How does a small protein hold on to a surface crowded with positive charge? This site on the regulatory protein RecX is mostly helical, with arginines and lysines set among a few nonpolar residues and glycines. A binder can meet their charged tips with acids or cover their hydrocarbon stems with nonpolar side chains, but either way it competes with water.

Target sequence: MTVTEIIPLDKRRSKVILDEDFALALYNGEIKRYHMEAGEDLPEETYREILEEILLKRAVERVCYLLKSSDKTEQELRQKLKDGYYPGEAIDYAIEFLKKHRYINDEEYGRRYVEYHSAKKSKRQIQYELQRKGLTKEAVSDILEEHPVDEEAQIRDYMRKKRLEPEAMTQEERRKAMAALGRKGFSFETVNRVLGSRYSDDGAF

Starting minibinder sequence: MSLYDISAQFFFQYPEIGNLVYAAYRTAVGRDPNADDDVMDEIDDLDDDDFRKVLKDLYRAYFGEEPEMLN

Structure prediction before any mutation:
Amino acid sequence: MTVTEIIPLDKRRSKVILDEDFALALYNGEIKRYHMEAGEDLPEETYREILEEILLKRAVERVCYLLKSSDKTEQELRQKLKDGYYPGEAIDYAIEFLKKHRYINDEEYGRRYVEYHSAKKSKRQIQYELQRKGLTKEAVSDILEEHPVDEEAQIRDYMRKKRLEPEAMTQEERRKAMAALGRKGFSFETVNRVLGSRYSDDGAF
Amino acid sequence: MSLYDISAQFFFQYPEIGNLVYAAYRTAVGRDPNADDDVMDEIDDLDDDDFRKVLKDLYRAYFGEEPEMLN
């Protein structure tokens, strides 16, 4: 493979572009040690040595460091390594290491996420957010069946915070509440179940 | 039809769009649409003019056309 370009990233590291489109971040001392120069060939054996002796270990150390501050999903960690110019093989190795040692588990991440957010976020918002983090639609659906979200309680809490009563709110207040609850991801049916009674005073004793 | 009637119809009829409201708001205020900040209370506090802008941006993103009903 050919070293196309070497671009400084900071005082200590540079981005090495191989074959015009493949990039990896190395310390300047490593670039010097392996005699990498723009326009020169990089033997496959040398690349394999860099990968196996340096980048695999560095990728594992990086993901372990990231997990010290907070839980992450597999997709979040893959993106962090990709942003750090780790090659795909190093990313796969680091993720496999974490899974083998049970340091990550997206299903457990999703269950904790639902438990933590179930008082404030609609089911649809939780579904969207977990899918954006890399959980499958099916996995999130299973988690939400196991850990039900009481959306009617969330809607009643919204009404209490806004000092709104279903039976007494004005038409304008109702329109604003419907818009806000719809944007928060509650279904029309669920919202109407809480707001459906428009009368606090039913003159029919 | 009021801004809020249009908004309610929009989110109830197209529930998958509601998933994008946070990204649309972040874009409208010059933030990264993929940020992790919780903007729910900020969106709730928008005045009508600012909310209309967010809703217009969301409509354009989803349908690819101008939302004349929001003018």
């Amino acid at each position: 493979m050919t070293v196309t370009e070497i671009i400084p990233l900071d005082k200590r590291r540079s981005k090495v572009i191989l074959d015009e489109d493949f990039a990896l971040a190395l310390y300047n001392g490593e670039i010097k040690r392996y005699h990498m120069e723009a326009g020169e060939d990089l033997p496959e054996e040398t690349y394999r040595e860099i990968l196996e002796e340096i980048l695999l270990k560095r990728a594992v150390e990086r993901v372990c460091y990231l997990l010290k501050s907070s839980d992450k999903t597999e997709q979040e960690l893959r993106q962090k390594l990709k942003d750090g110019y780790y090659p795909g093989e190093a990313i796969d190795y680091a993720i496999e290491f974490l899974k083998k040692h049970r340091y990550i588990n997206d299903e457990e991440y999703g269950r904790r996420y639902v438990e933590y957010h179930s008082a404030k976020k609609s089911k649809r918002q939780i579904q969207y957010e977990l899918q954006r983090k890399g959980l499958t639609k099916e996995a999130v659906s299973d988690i939400l069946e196991e850990h039900p979200v009481d959306e009617e309680a969330q809607i009643r809490d919204y009404m209490r915070k806004k000092r709104l009563e279903p039976e007494a709110m004005t038409q304008e207040e109702r329109r604003k509440a419907m818009a806000a609850l719809g944007r928060k991801g509650f279904s029309f049916e669920t919202v109407n179940r809480v707001l459906g009674s428009r009368y606090s005073d039913d003159g029919a004793f | 039809m009021s801004l809020y009637d249009i908004s309610a119809q929009f989110f109830f009829q197209y529930p998958e769009i509601g998933n994008l409201v946070y990204a649309a708001y972040r874009t409208a205020v010059g933030r990264d649409p993929n940020a992790d900040d919780d903007v729910m209370d900020e969106i709730d506090d928008l005045d009508d003019d600012d909310f209309r802008k967010v809703l217009k941006d969301l409509y354009r993103a989803y349908f690819g056309e101008e939302p004349e009903m929001l003018n």

All structures and outcomes here are computed predictions, and none has been confirmed by experiment. The binder has 71 residues, and every residue named with a higher number belongs to RecX.

At the start, the binder's first helix lays Tyr4, Asp5, Ala8, Phe11 and Phe12 along the target stretch from Arg175 to Val191. Its second helix reaches Arg124 and Tyr128, while Asp44 on its third pairs with Arg183 and Lys184. Each round makes one or two replacements in the current lead, the best binder up to that point, and is judged against it.

## Round 1: position 19

Q: What does Asn19Phe do to binding?

A: It strengthens predicted binding, and this variant becomes the current lead. Asn19, on helix 2, touches only the target's Tyr128, whereas phenylalanine also reaches Arg124, Gln125 and Gly185. The broad ring probably helps by covering more surface. The binder's Tyr22 also gains a hydrogen bond to the backbone of Arg183.

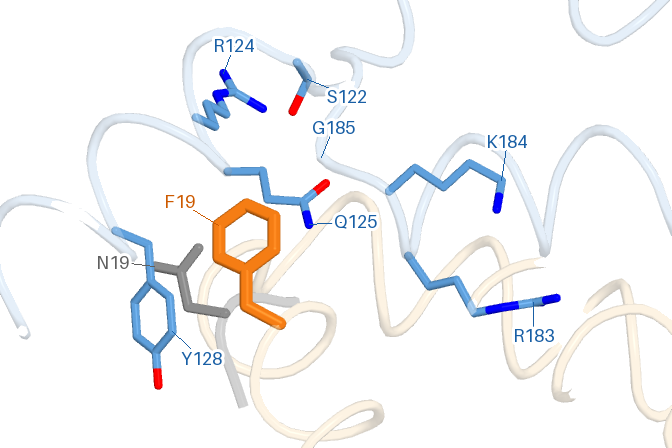
Asn19Phe, with the old side chain gray, the new one orange, and target residues including Arg124, Gln125 and Tyr128 blue. Dashes in these pictures mark polar contacts in a single prediction; the text counts only contacts that most of the models share.

## Round 2: position 12

Q: Does Phe12Ile compromise binding?

A: Yes, severely in the prediction, so Phe12 stays. From helix 1, its ring rests against the target's Met178, Gly182, Ser187, Phe188 and Val191. With isoleucine, the binder cannot be placed reliably. A shorter, branched side chain probably cannot fill this largely nonpolar patch.

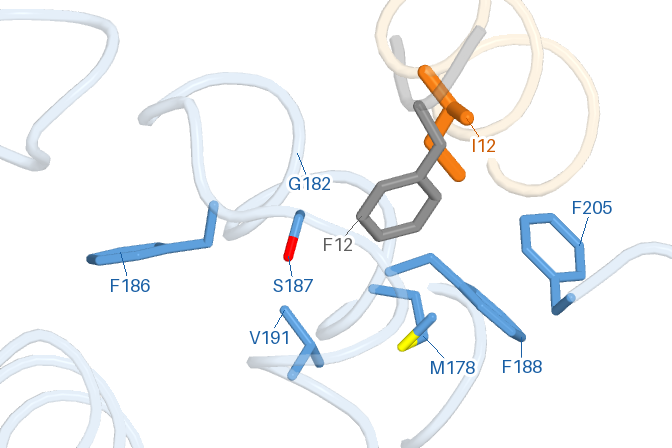
Phe12Ile beside the target's Met178, Gly182, Phe188 and Val191.

## Round 3: positions 4 and 19

Q: Would the binder bind better or worse after Tyr4Gln + Phe19Asp?

A: Far worse, as modelled, and neither is kept. In the current lead, Tyr4 lies against Arg175, Lys176 and Ala179, while Phe19 covers the patch around Tyr128. The variant has no dependable bound arrangement. Trading two rings for smaller polar groups plausibly sacrifices packing, though their shares cannot be separated.

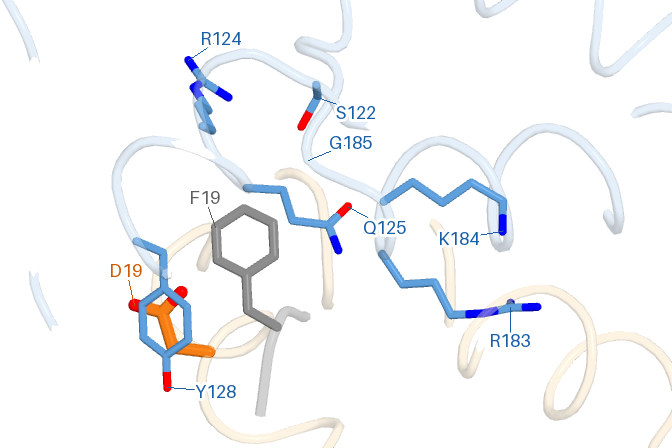
Phe19Asp, laid onto the earlier design's pose, near the target's Arg124, Gln125 and Tyr128.

## Round 4: position 12

Q: Does Phe12Ser cost us anything in binding to the target?

A: Yes, a great deal of predicted binding is lost, and Phe12 remains. The binder's placement becomes uncertain. Small, polar serine would presumably leave bare the Met178, Phe188 and Val191 surface that the ring covers.

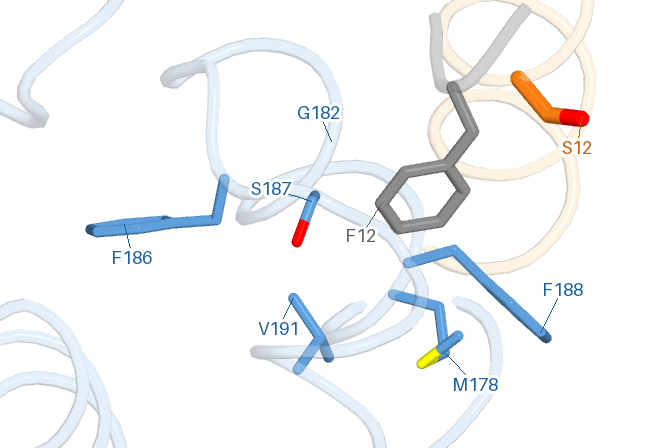
Phe12Ser, laid onto the earlier design's pose, with the target's Met178, Phe188 and Val191.

## Round 5: position 4

Q: What does Tyr4Glu do to binding?

A: It weakens computed binding, so Tyr4 stays. Glutamate still lies against Arg175 and Lys176, but forms no salt bridge with either and loses Ala179. The binder's Phe51 picks up contact with Arg183 without making up the difference. Here the ring's coverage seems worth more than a complementary charge.

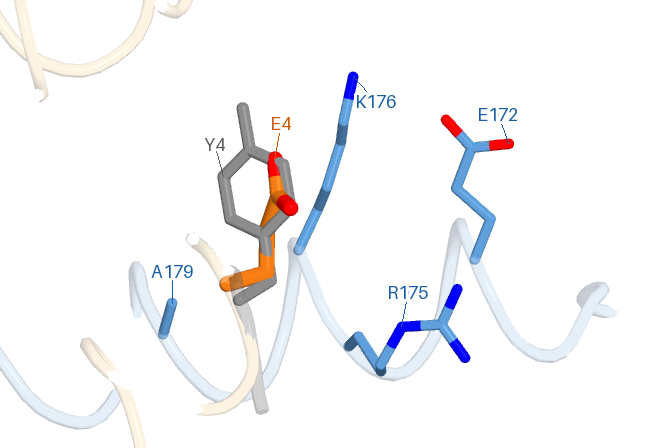
Tyr4Glu among the target's Glu172, Arg175, Lys176 and Ala179.

## Round 6: positions 5 and 40

Q: Can you tell me if Asp5Arg + Met40Gln compromises binding?

A: Yes, predicted binding suffers, and both are dropped. In the current lead, Asp5 forms a salt bridge with Arg175, and Met40 on helix 3 leans on Lys184. The variant gives no trustworthy pose. Arginine facing arginine may repel, and glutamine may suit the lysine's stem less well, but neither effect is isolated.

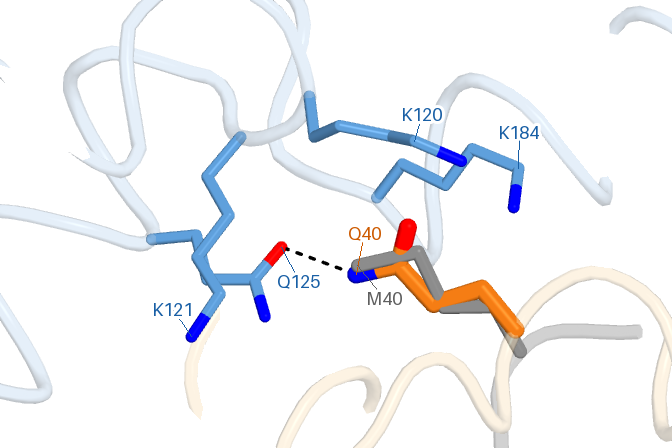
Met40Gln near the target's Lys120, Lys121, Gln125 and Lys184.

## Round 7: position 38

Q: Would binding be better or worse after Asp38Tyr?

A: Much worse, by prediction, so Asp38 is retained. This loop residue makes a salt bridge with the target's Lys120, and with tyrosine the docking is unresolved. The likely cause is the lost charge pair, although a bulky ring might also disturb the loop.

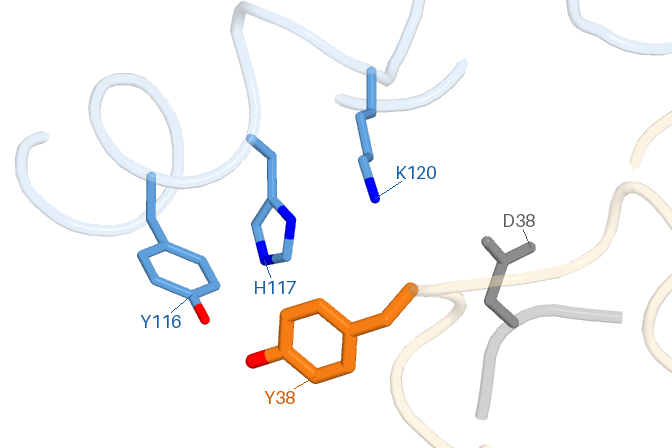
Asp38Tyr with the target's Tyr116, His117 and Lys120.

## Round 8: position 10

Q: Does Phe10Leu cost us any binding?

A: No, it gains predicted binding, and Leu10 joins the current lead. Neither residue at this helix 1 position keeps a steady contact with RecX, and the binder's Tyr22 loses its hydrogen bond to the Arg183 backbone. The contacts do not explain the gain.

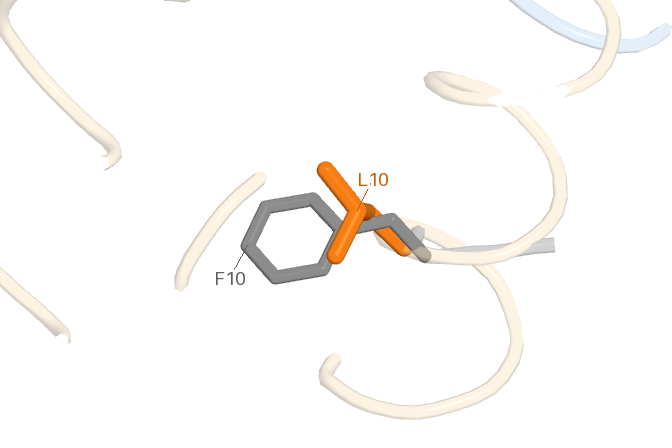
Phe10Leu, with no target residue close enough to be drawn.

## Round 9: position 19

Q: What does Phe19Asn do to binding?

A: It sharply weakens modelled binding, and Phe19 stays. Asparagine keeps Tyr128 but gives up Arg124, Gln125 and Gly185. This reversal of round 1 supports the idea that broad coverage of the patch matters, now with Leu10 present.

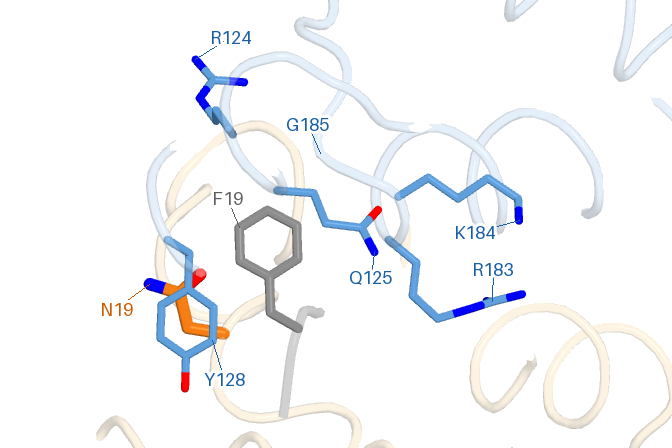
Phe19Asn against the target's Arg124, Gln125, Tyr128 and Gly185.

## Round 10: position 36

Q: Is binding compromised by Asp36Glu?

A: No, predicted binding is about the same, and the current lead is unchanged. Asp36, in a loop, only grazes Lys133. The longer glutamate makes a salt bridge with it but also approaches the target's negative Glu76, so attraction and repulsion may cancel. The binder's Glu16 also gains contact with Tyr128.

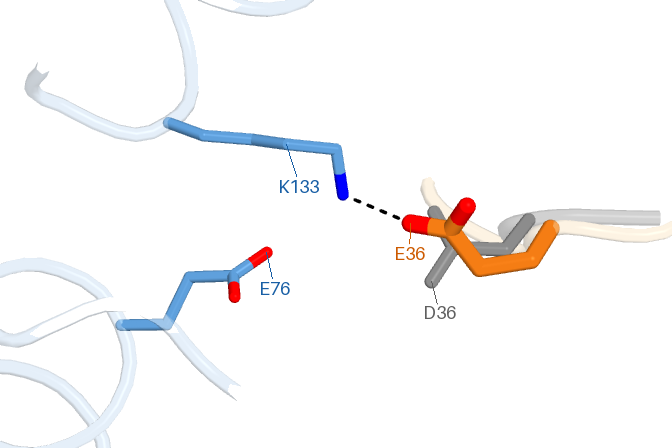
Asp36Glu with the target's Glu76 and Lys133.

## Round 11: position 12

Q: Would the binder bind better or worse after Phe12Leu?

A: Far worse, according to the prediction, so Phe12 is kept. No convincing complex emerges. Leucine is nonpolar and well suited to helices, so its failure alongside isoleucine and serine suggests that the patch around Gly182 and Phe188 needs the size and flatness of a ring.

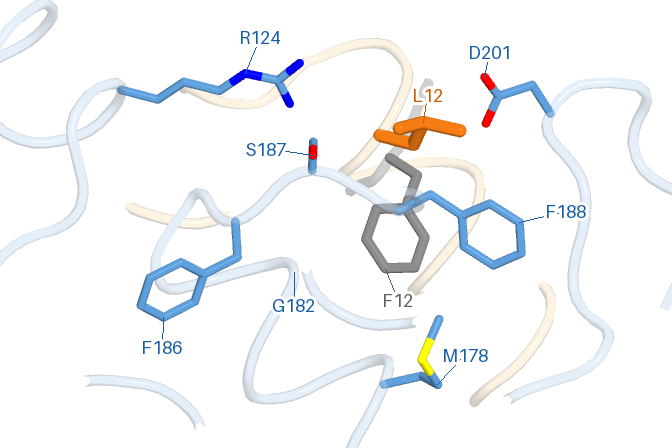
Phe12Leu near the target's Met178, Gly182, Ser187 and Phe188.

## Round 12: positions 19 and 34

Q: Does Phe19Asn + Asn34Asp cost us anything?

A: Yes, the predicted loss is large, and neither is adopted. Asn19 again contacts only Tyr128, this time with a backbone hydrogen bond too. The binder's loop residue 34 loses its hydrogen bond to Arg132, and its Asp41 loses a salt bridge with Lys161. Given round 9, Phe19Asn alone could account for the drop.

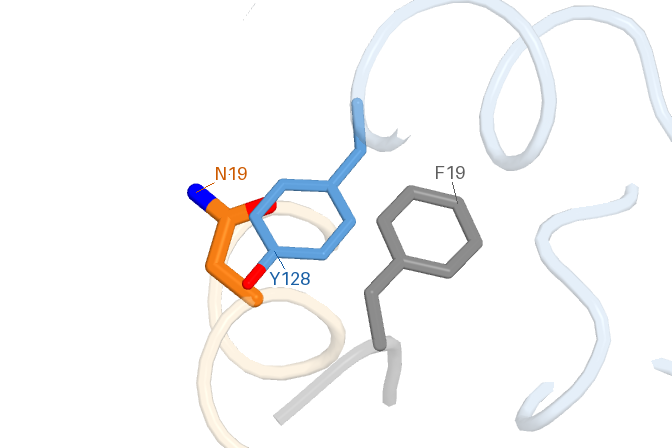
Phe19Asn beside the target's Tyr128, with the old binder laid onto the new pose.

## Round 13: positions 7 and 47

Q: What does Ser7Ala + Asp47Ser do to binding?

A: It strengthens computed binding, and both enter the current lead. Residue 7 on helix 1 just brushes Ala179 before and after, while loop residue 47 has no lasting target contact in either form. Alanine may stabilize the helix, but the contacts offer no explanation and neither replacement can take sole credit.

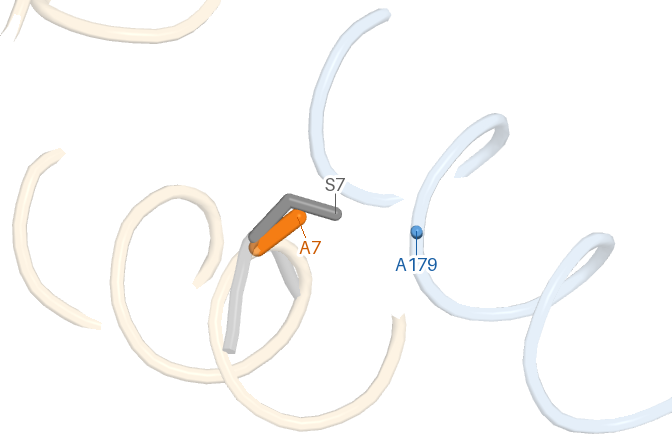
Ser7Ala next to the target's Ala179.

## Round 14: positions 34 and 36

Q: Can you tell me if Asn34Asp + Asp36Ser compromises binding?

A: It doesn't; predicted binding is essentially intact, though the pair is not carried forward. The hydrogen bond to Arg132 and the faint contact with Lys133 both disappear. These loop contacts seem dispensable, perhaps because water readily takes their place.

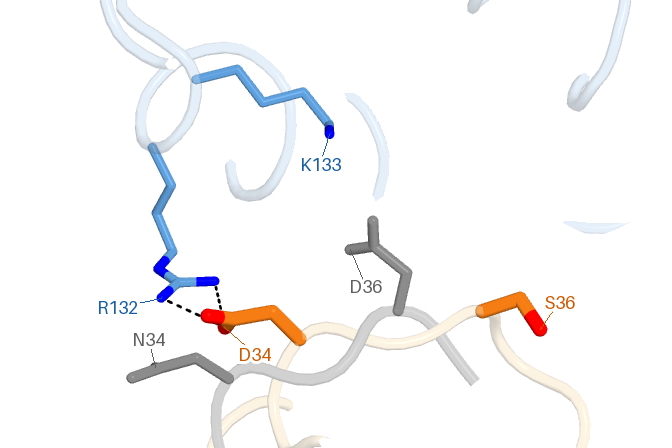
Asn34Asp + Asp36Ser with the target's Arg132 and Lys133.

## Round 15: positions 5 and 11

Q: Would binding be better or worse after Asp5Trp + Phe11His?

A: Worse, as modelled, and the current lead stands. Tryptophan gives up the Arg175 salt bridge and lies against Asp202, Ala204 and Phe205, the last also meeting the binder's Gln9. His11 keeps the contacts Phe11 has with Gly182 and Arg183 but loses Ala179. Either loss might outweigh the new packing.

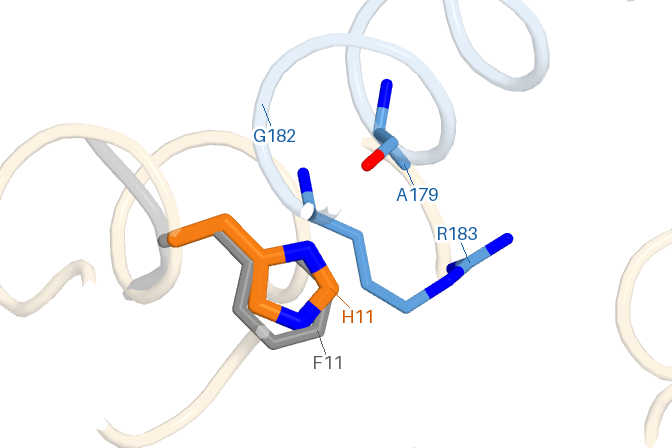
Phe11His beside the target's Ala179, Gly182 and Arg183.

## Round 16: positions 5 and 12

Q: Does Asp5Tyr + Phe12Leu cost us anything in binding?

A: Yes, predicted binding falls steeply, and both are discarded. Tyr5 touches Arg175 but cannot form the salt bridge. Leu12 retains only Phe188, losing Met178, Gly182, Phe186, Ser187 and Val191. That shrunken footprint fits round 11, where leucine alone causes a large drop.

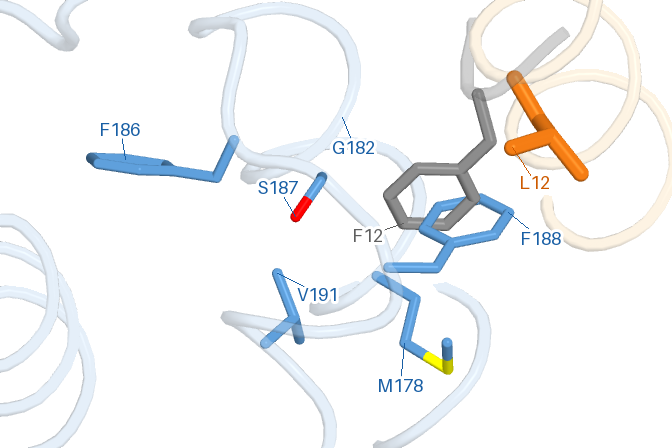
Phe12Leu with the target's Met178, Phe186, Phe188 and Val191.

## Round 17: positions 19 and 40

Q: What does Phe19Gln + Met40Tyr do to binding?

A: Nothing notable; predicted binding holds steady, and the current lead keeps Phe19 and Met40. Gln19 touches only Gln125 and Tyr128, hydrogen bonding to the former. Where methionine meets just Lys184, Tyr40 also reaches Lys120, Lys121 and Gln125, and makes hydrogen bonds involving backbone atoms with Ser122, Arg183 and Lys184. The binder's Asp41 gains salt bridges with Lys120 and Lys184, and its Gln9 meets Phe205. These additions may offset the loss of the ring at 19.

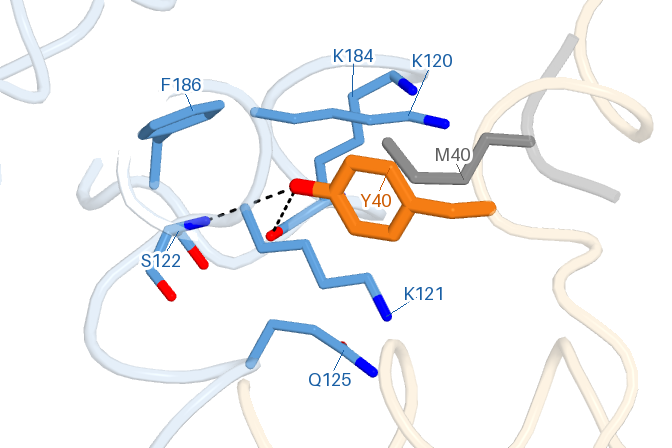
Met40Tyr among the target's Lys120, Lys121, Ser122, Gln125 and Lys184.

## Round 18: positions 22 and 58

Q: Does Tyr22Leu + Leu58Ala compromise binding?

A: It doesn't; it strengthens predicted binding, and both are kept. On helix 2, Tyr22 by now hydrogen bonds to Arg183, and leucine nestles against that residue instead. Position 58 on helix 4 has no steady target contact before or after. Nonpolar packing may suit the arginine's stem, but an indirect contribution from Ala58 cannot be excluded.

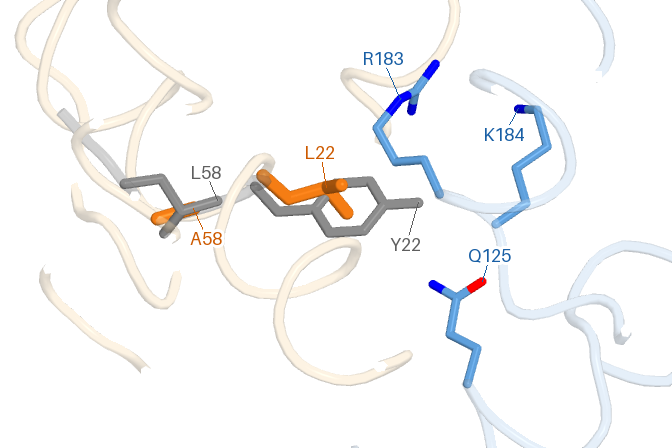
Tyr22Leu + Leu58Ala with the target's Gln125, Arg183 and Lys184.

## What RecX wants from a binder

The best design of the series carries Ser7Ala + Phe10Leu + Asn19Phe + Tyr22Leu + Asp47Ser + Leu58Ala. It is predicted to bind far better than the start, with a confidently modelled interface.

Final sequence: MSLYDIAAQLFFQYPEIGFLVLAAYRTAVGRDPNADDDVMDEIDDLSDDDFRKVLKDAYRAYFGEEPEMLN

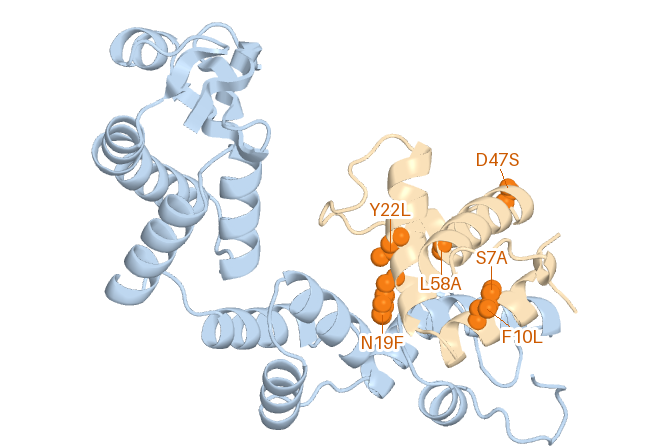
The whole final complex, with the target pale blue, the binder pale orange, and side chains that differ from the start as orange spheres.

The predictions favor aromatic anchors. The clearest is the binder's Phe12, against Met178, Gly182, Phe188 and Val191, where isoleucine, leucine and serine all fare far worse. Phe19 spans Arg124, Gln125 and Tyr128, and a polar residue there breaks even only as glutamine accompanied by Tyr40. Tyr4 is preferred to glutamate despite its positive neighbours. Phe11 looks worth keeping, though it is tested only in a pair.

Around these anchors, the predictions favor well-placed acids: Asp38, paired with Lys120 when tested, and probably Asp5 opposite Arg175. In the final model, the binder's Asp41 and Asp44 also pair with Lys161, Lys162 and Arg183, while its Phe11, Val21, Leu22 and Ile43 give Arg183 nonpolar company. Loop positions 34 and 36 appear more tolerant.

The changes to avoid, on this evidence, are shrinking the anchor rings, removing the acids at 5 and 38, and adding negative charge at the expense of packing. Smaller side chains at 7, 10, 47 and 58 accompany predicted gains with little or no target contact, so positions outside the interface deserve attention too.